# Designing a minibinder against a Burkholderiales spore coat protein U/FanG domain-containing protein

Target sequence: MKKNPHFLFSTLFLGLSSLGVSANATTATSNFDVTINLTSACQITTTPTAAFTYTSFQSSAATFSSSFNILCTNTLPISSIALDSTSVTDDATNLAYTLTLGSVPTAGTGVAQSIGITGSMAANQSGTCASASCTNASATNKQRTLTITY

Starting minibinder: LRYTLTVTRDGDPAQAEPPRDVVIELDDDGLLTVRFRIDGKRRLVAMDVPPNAVIESAHARLSGDRVELTLELSADAAARARARARAQ

Folding the sequences together gives this model.
């Protein structure tokens, strides 16, 4: 008398399939925090070209127009940007000049910001030169400084 | 070469505090930068110096409403090579 093994095999296969699916769902996870300490800053990334060419008693002012770049953290307040002096008599050539800053930002943007600077050397100056031509290489006051306060 | 850098303070002279966290940097192109804290603010002071300059010494002095920073620079290429070797 043969028992019907086909019915038992069909039931067993369905049971095994259910067990196989449940074994693939197990994962373990762990969380951790990433902490960040950001220090804000400003920097000067380019400097201007500040140069005059002048002939004694020339009938018009000598001028230059240049710029420099700053880079400050985005949204960082800038209290001031200033030159150490805007009116100078060069102590080597005895030529007087002025400097003017363009628009100054009040906050960083996280990208380079260009600031204009212009110079003017008034007409009709003699200067001092014992040679056919002179430079201000020996001047003690030829350096200008830029200060960012933030 | 000797440079004197003068920066005007914003604070009360009677409550003068020395500059703190002073950092001086000089790049190969002759951009000299000085960073410091004073009166609750940060200052970045920049000037151009001759290329190949090397900082030999630096002194800071508080003078009333001003910070005076005196720098001694050398334009000697050998001094520049020595300074780079020390920084490595």
């Amino acid at each position: 008398m043969k028992k019907n093994p086909h019915f038992l095999f069909s039931t067993l296969f369905l049971g095994l399939s259910s067990l196989g699916v449940s074994a693939n769902a197990t994962t373990a996870t762990s969380n951790f925090d990433v902490t960040i300490n950001l220090t804000s800053a400003c920097q000067i990334t380019t400097t201007p070209t500040a140069a005059f060419t002048y002939t004694s008693f020339q009938s018009s002012a000598a001028t230059f127009s240049s710029s420099f770049n700053i880079l400050c953290t985005n949204t960082l307040p800038i209290s001031s940007i200033a030159l150490d002096s805007t009116s100078v008599t060069d102590d080597a050539t005895n030529l007087a000049y002025t400097l003017t800053l363009g628009s100054v930002p009040t906050a960083g943007t996280g990208v380079a910001q260009s600031i204009g600077i212009t110079g003017s050397m008034a007409a009709n100056q003699s200067g001092t030169c014992a040679s056919a031509s002179c430079t201000n290489a020996s001047a003690t006051n030829k350096q200008r400084t830029l200060t960012i306060t933030y | 070469l000797r440079y004197t850098l003068t920066v005007t303070r914003d604070g009360d002279p009677a409550q003068a505090e020395p500059p703190r966290d002073v950092v001086i940097e000089l790049d190969d192109d002759g951009l000299l930068t000085v960073r410091f804290r004073i009166d609750g603010k940060r200052r970045l002071v920049a000037m151009d110096v001759p290329p190949n300059a090397v900082i030999e010494s630096a002194h800071a002095r508080l003078s009333g409403d001003r910070v005076e920073l005196t720098l001694e620079l050398s334009a000697d290429a050998a001094a520049r090579a020595r300074a780079r070797a020390r920084a490595q």

All structures here are computed, and every effect on binding is a judgment drawn from those models rather than a measurement.

## The central strand and its neighbors

The first mutant combines V45I and A46S in the binder's fourth strand, and computed binding goes down sharply. In the baseline, the best design so far, V45 rests against target T147, while A46 touches target I44 and forms a backbone hydrogen bond with target L146. The mutant has no reliable placement. A polar serine may suit the nonpolar I44 poorly, though the bulkier isoleucine could also contribute.

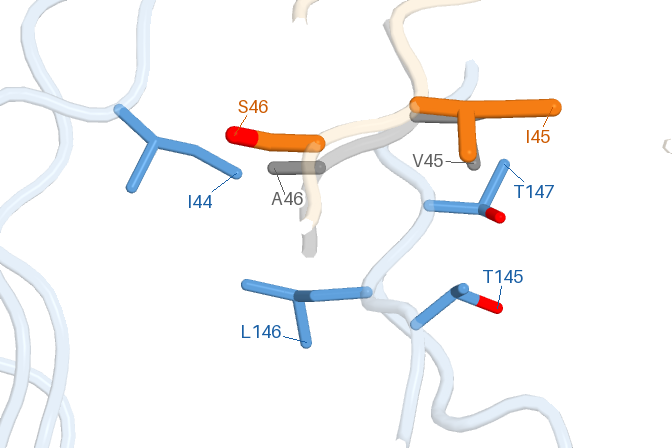
A46S and V45I near target I44, L146 and T147, with old side chains gray, new ones orange and target residues blue. These views use one predicted model apiece and draw its polar contacts as dashes; the text follows the consensus of the predictions, so the two can differ.

L31Q with L44V is expected to reduce affinity greatly. Binder L31, in the third strand, lies against target T47. Binder L44 nestles among target C42, Q43, I44 and I148, pairing its backbone with I148. The model cannot settle this mutant, perhaps because valine is too short for that largely nonpolar patch.

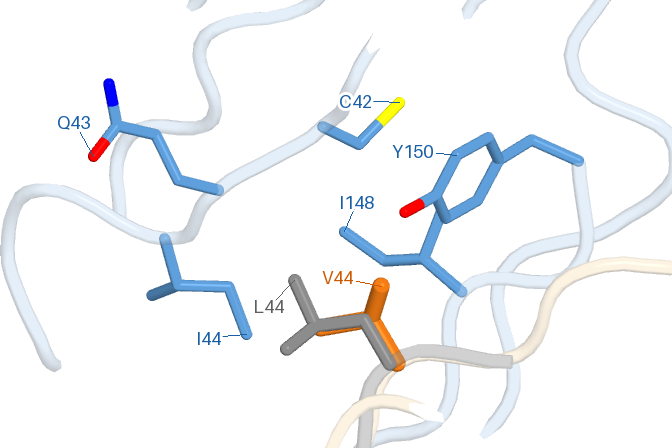
L44V overlaid on the baseline pose, with target C42, Q43, I44 and I148.

With Y3G in a loop and E68R in the sixth strand, computed binding goes up. Binder position 3 gives up its contact with target Q143, and R68 only grazes target D84 and T145. Binder L5 leaves T145, while V67 gains a backbone hydrogen bond to it and packs against target T147. Replacing a negative charge near D84 may help the sixth strand approach, but neither mutation is tested alone. Both enter the baseline.

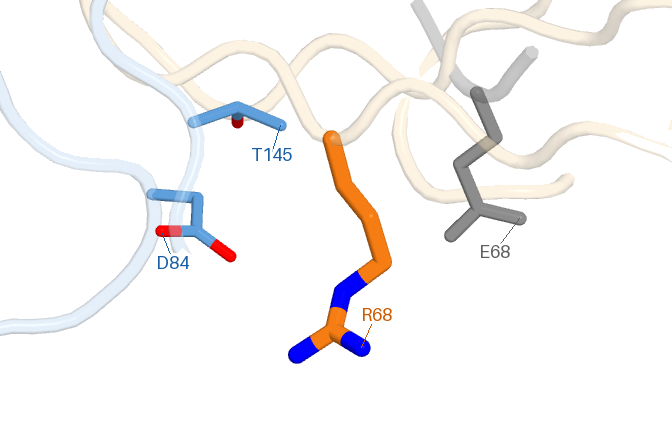
E68R beside target D84 and T145, with the old binder overlaid on the new pose.

Pairing L44Y with R66H is expected to reduce affinity. Tyrosine keeps leucine's contacts and adds a hydrogen bond to the backbone of target I44. In the sixth strand, however, histidine loses the bond R66 makes to the backbone of target L83, which may outweigh any gain.

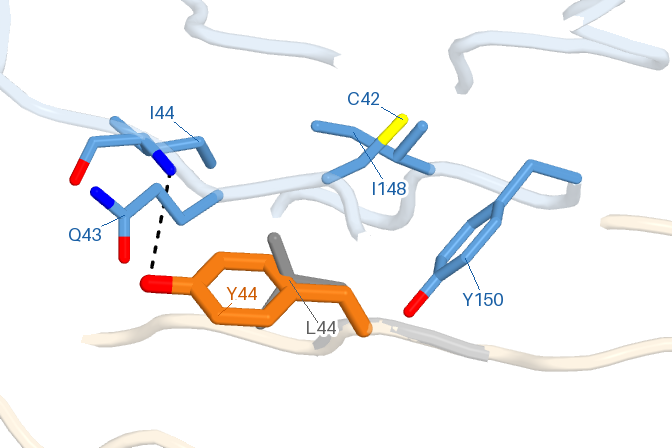
L44Y among target C42, Q43, I44 and I148.

## Facing the target's C-terminal end

Computed binding falls steeply for K41V with R43L, and no dependable complex emerges. Both original fourth-strand residues lean on target T149, with K41 hydrogen-bonding to target S79 and R43 to T149 itself. Nonpolar side chains can supply neither bond.

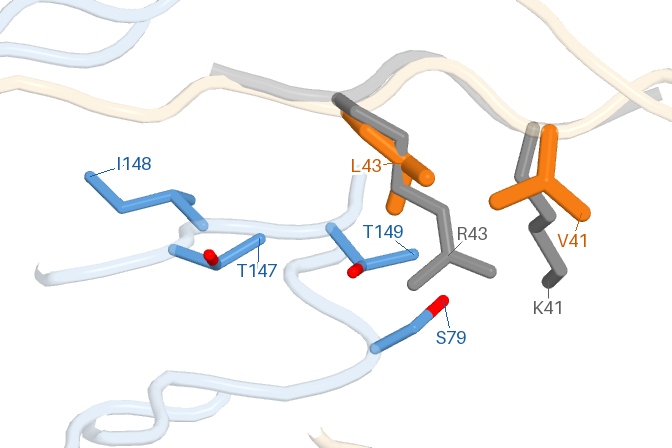
R43L and K41V overlaid on the baseline pose, near target S79 and T149.

R42K with R66E brings a large drop in computed binding. Lysine preserves the backbone pairing and packing with target Y150, but loses arginine's hydrogen bonds to target S40, so charge alone seems insufficient. E66 loses the bond to target L83 and puts a negative charge near target D84. Binder L31 also leaves target T47.

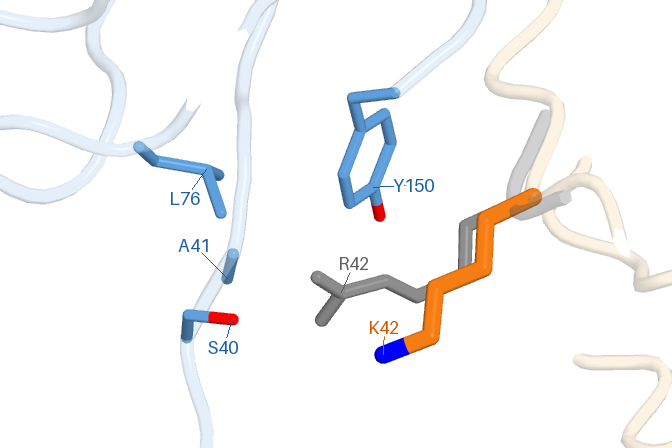
R42K near target S40 and Y150.

R43Y plus M47G is expected to lower affinity. Tyrosine still touches target T149 but makes no hydrogen bond to it. Glycine removes the fourth-strand side chain that covers target Q143 and T145. Either loss could matter.

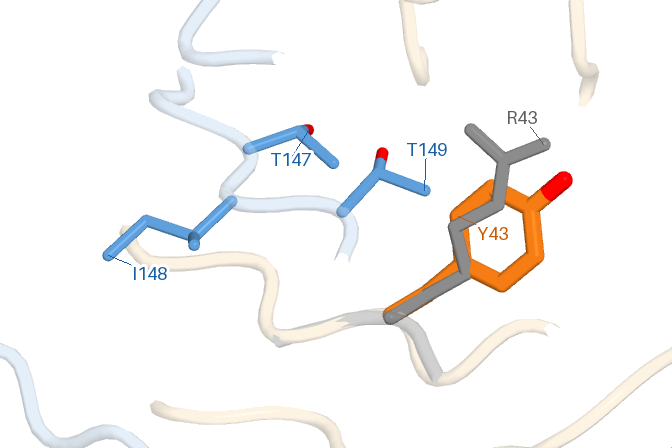
R43Y beside target T147, I148 and T149.

Computed binding goes far down with R42E and R43K, and the binder's position becomes uncertain. Glutamate cannot donate arginine's hydrogen bonds to target S40, and lysine may not reproduce the bond to target T149.

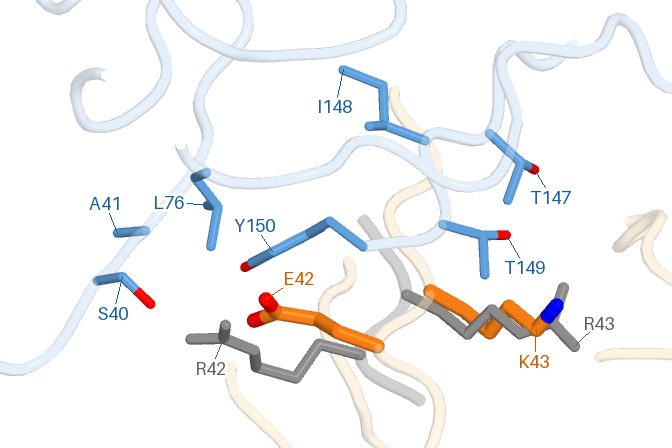
R42E and R43K overlaid on the baseline pose, with target S40, T149 and Y150.

The R43F and R66K mutant also lowers computed binding. Phenylalanine lies against target T149 without a hydrogen bond, and K66 merely brushes target L83 and D84. Arginine's long reach and branched, hydrogen-donating tip seem hard to replace.

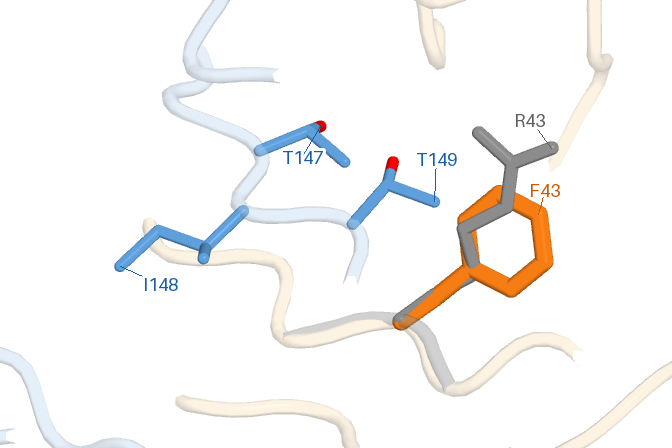
R43F beside target T147, I148 and T149.

R43K with L44R is expected to reduce affinity severely, and yields no trustworthy pose. Besides altering the partner of target T149, it directs a charge toward target I44 and I148, where burial would probably be costly.

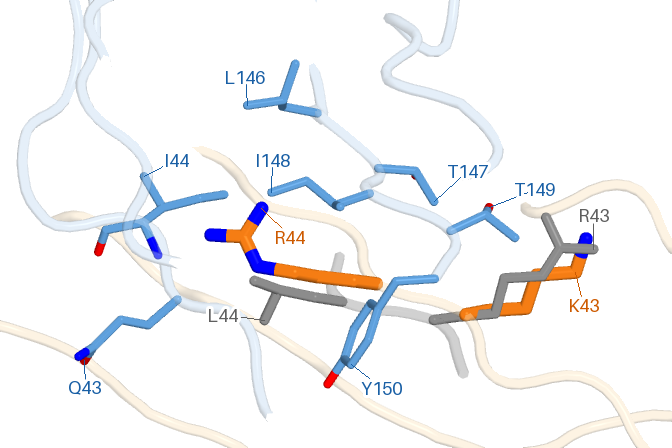
L44R and R43K overlaid on the baseline pose, near target I44, I148 and T149.

## The flanking strands

For D65N with R66L, computed binding goes down a long way. Binder loop residue 65 loses touch with target S80, and position 66 with target L83. Binder V67 also releases target T145 and T147 as L5 returns to T145. The sixth strand's hold appears to depend on one or both of the original charged residues.

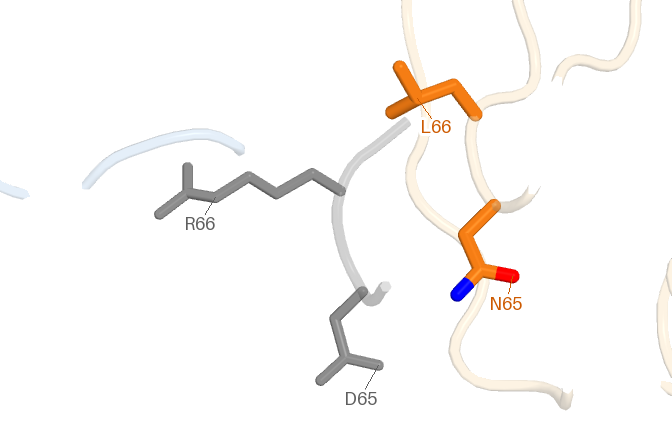
R66L and D65N, with the old binder overlaid on the new pose.

I38V and L62I, in the third and fifth strands, are together expected to enhance affinity. Neither position has a lasting target contact before or after. Elsewhere, binder L69 gains packing against target T145, while R43 stops packing on target T149 but keeps its hydrogen bond. An adjustment within the binder's fold is plausible, though the contacts do not establish a cause. Both mutations join the baseline.

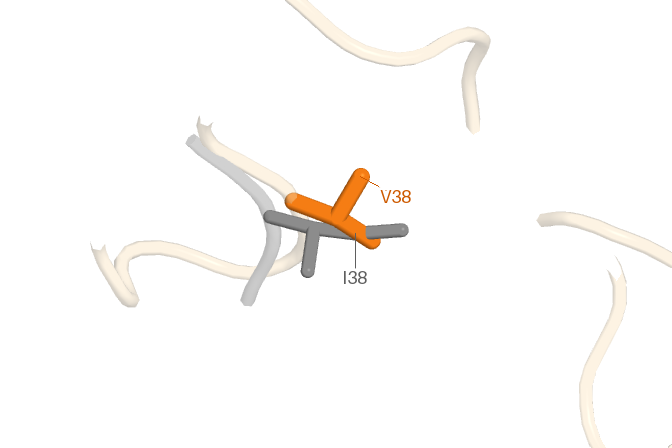
A close view of I38V in the binder.

L31Q with D48R leaves computed binding about the same, so the baseline stays. Glutamine still meets target T47 and adds a hydrogen bond to the backbone of target I44. At the end of the fourth strand, R48 trades aspartate's contacts with T47 for a backbone bond to target Q143, and binder A46 loses its packing on I44. Gains and losses may cancel.

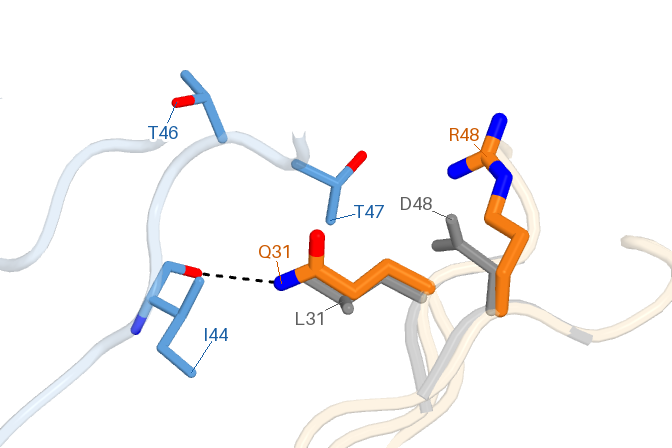
L31Q and D48R near target I44, T46 and T47.

On this newer baseline, L31Q with L44V again sends computed binding sharply down. The binder shifts, both positions lose steady contact, and binder M47 and L69 come away from target Q143 and T145, respectively. Since L31Q is tolerated alongside D48R, L44V is the likelier cause.

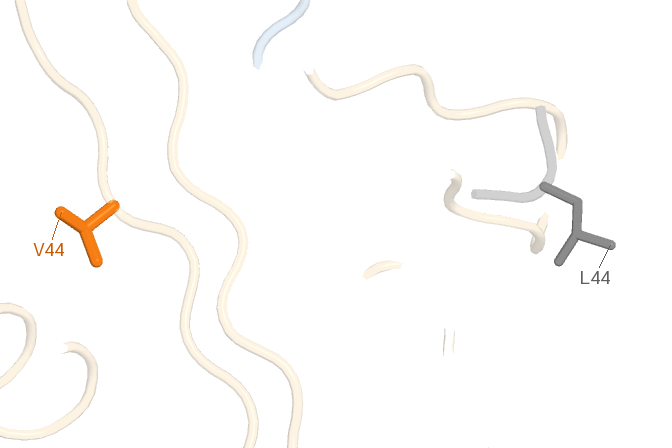
L44V, with the old binder overlaid on the new pose.

## Across the paired strands

R43M with V67S is expected to reduce affinity greatly. Methionine loses the hydrogen bond to target T149 and only skims that strand. S67 hydrogen-bonds to target T147, and binder L69 takes over the backbone bond to target T145. Meanwhile, binder V45 loses its packing on T145 and T147, and M47 on T145. The new polar contacts apparently do not compensate.

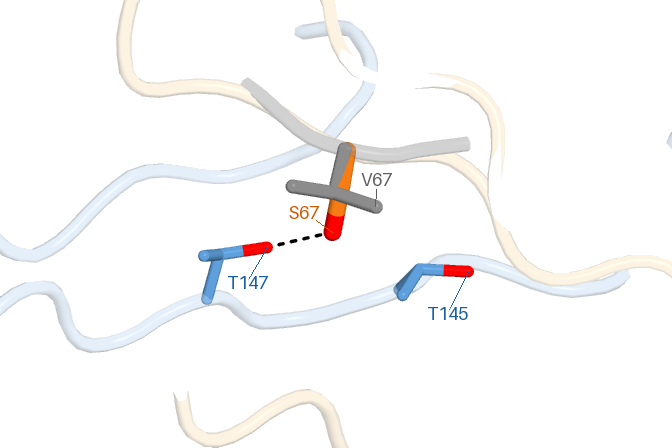
V67S beside target T145 and T147.

Computed binding goes down with R42W and L44M. Backbone pairing survives at both positions, but tryptophan makes no bonds to target S40, and methionine misses target C42. Binder R35 also loses its hydrogen bond to the C42 backbone. Although binder R43 regains packing on target T149, the hold around S40 and C42 looks looser.

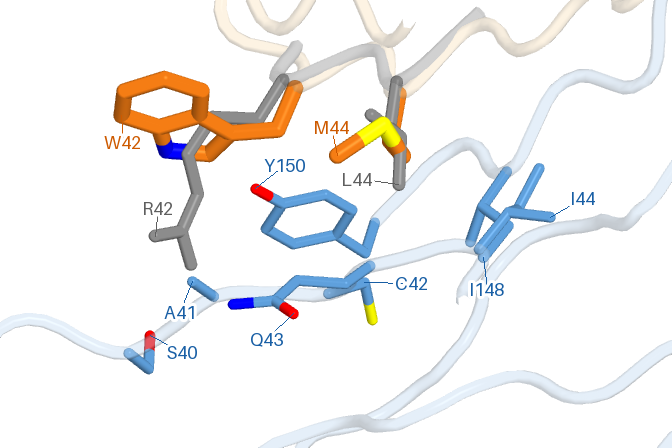
L44M and R42W with target S40, C42, I148 and Y150.

K41R with R66L is expected to cause a large loss of affinity. R41 touches target T149 just as lysine does, but L66 gives up the contact R66 now makes with target D84. Binder R43 loses its hold on target T147 and T149, and V45 leaves target T145. R66L appears in two strongly disfavored mutants, making it the stronger suspect.

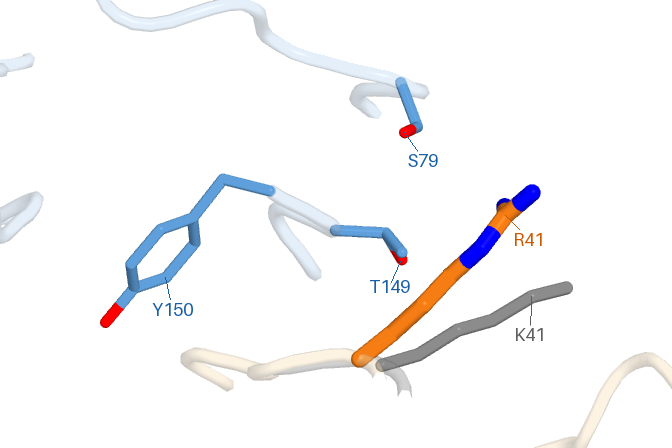
K41R near target S79, T149 and Y150.

## The whole interface

The best design carries Y3G, I38V, L62I and E68R. It has better computed binding than the start and a confidently modeled interface.

Its sequence is: LRGTLTVTRDGDPAQAEPPRDVVIELDDDGLLTVRFRVDGKRRLVAMDVPPNAVIESAHARISGDRVRLTLELSADAAARARARARAQ

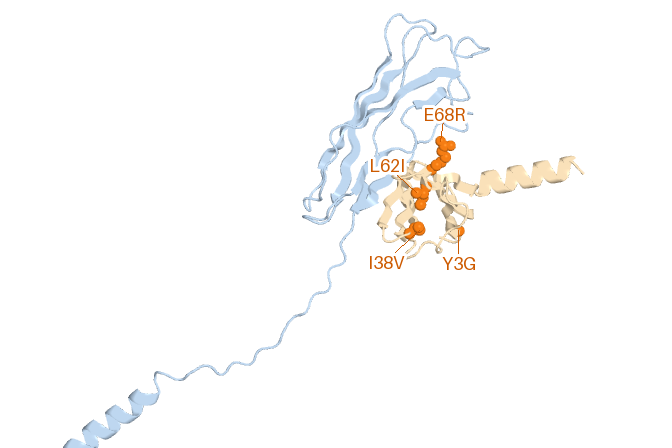
The final complex, with the target pale blue, the binder pale orange and side chains that differ from the start as orange spheres.

The predictions favor a binder strand that pairs through positions 42, 44 and 46 with target Y150, I148 and L146. Along it, they favor leucine at 44 to fill the patch around target C42, I44 and I148, arginine at 42 to hydrogen-bond with target S40, and arginine at 43 to bond with target T149. Binder R35 adds a bond to the C42 backbone.

Target T145 and T147 appear to suit nonpolar cover from binder V45, M47, V67 and L69. Nearby, the models favor keeping D65 against target S80 and R66 against target D84. Positions 31 and 48 look more tolerant.

The changes to avoid are shortening or charging position 44, replacing the arginines at 42, 43 or 66, and trading nonpolar packing for extra hydrogen bonds. Because every mutant carries two mutations, these preferences for individual residues remain inferences.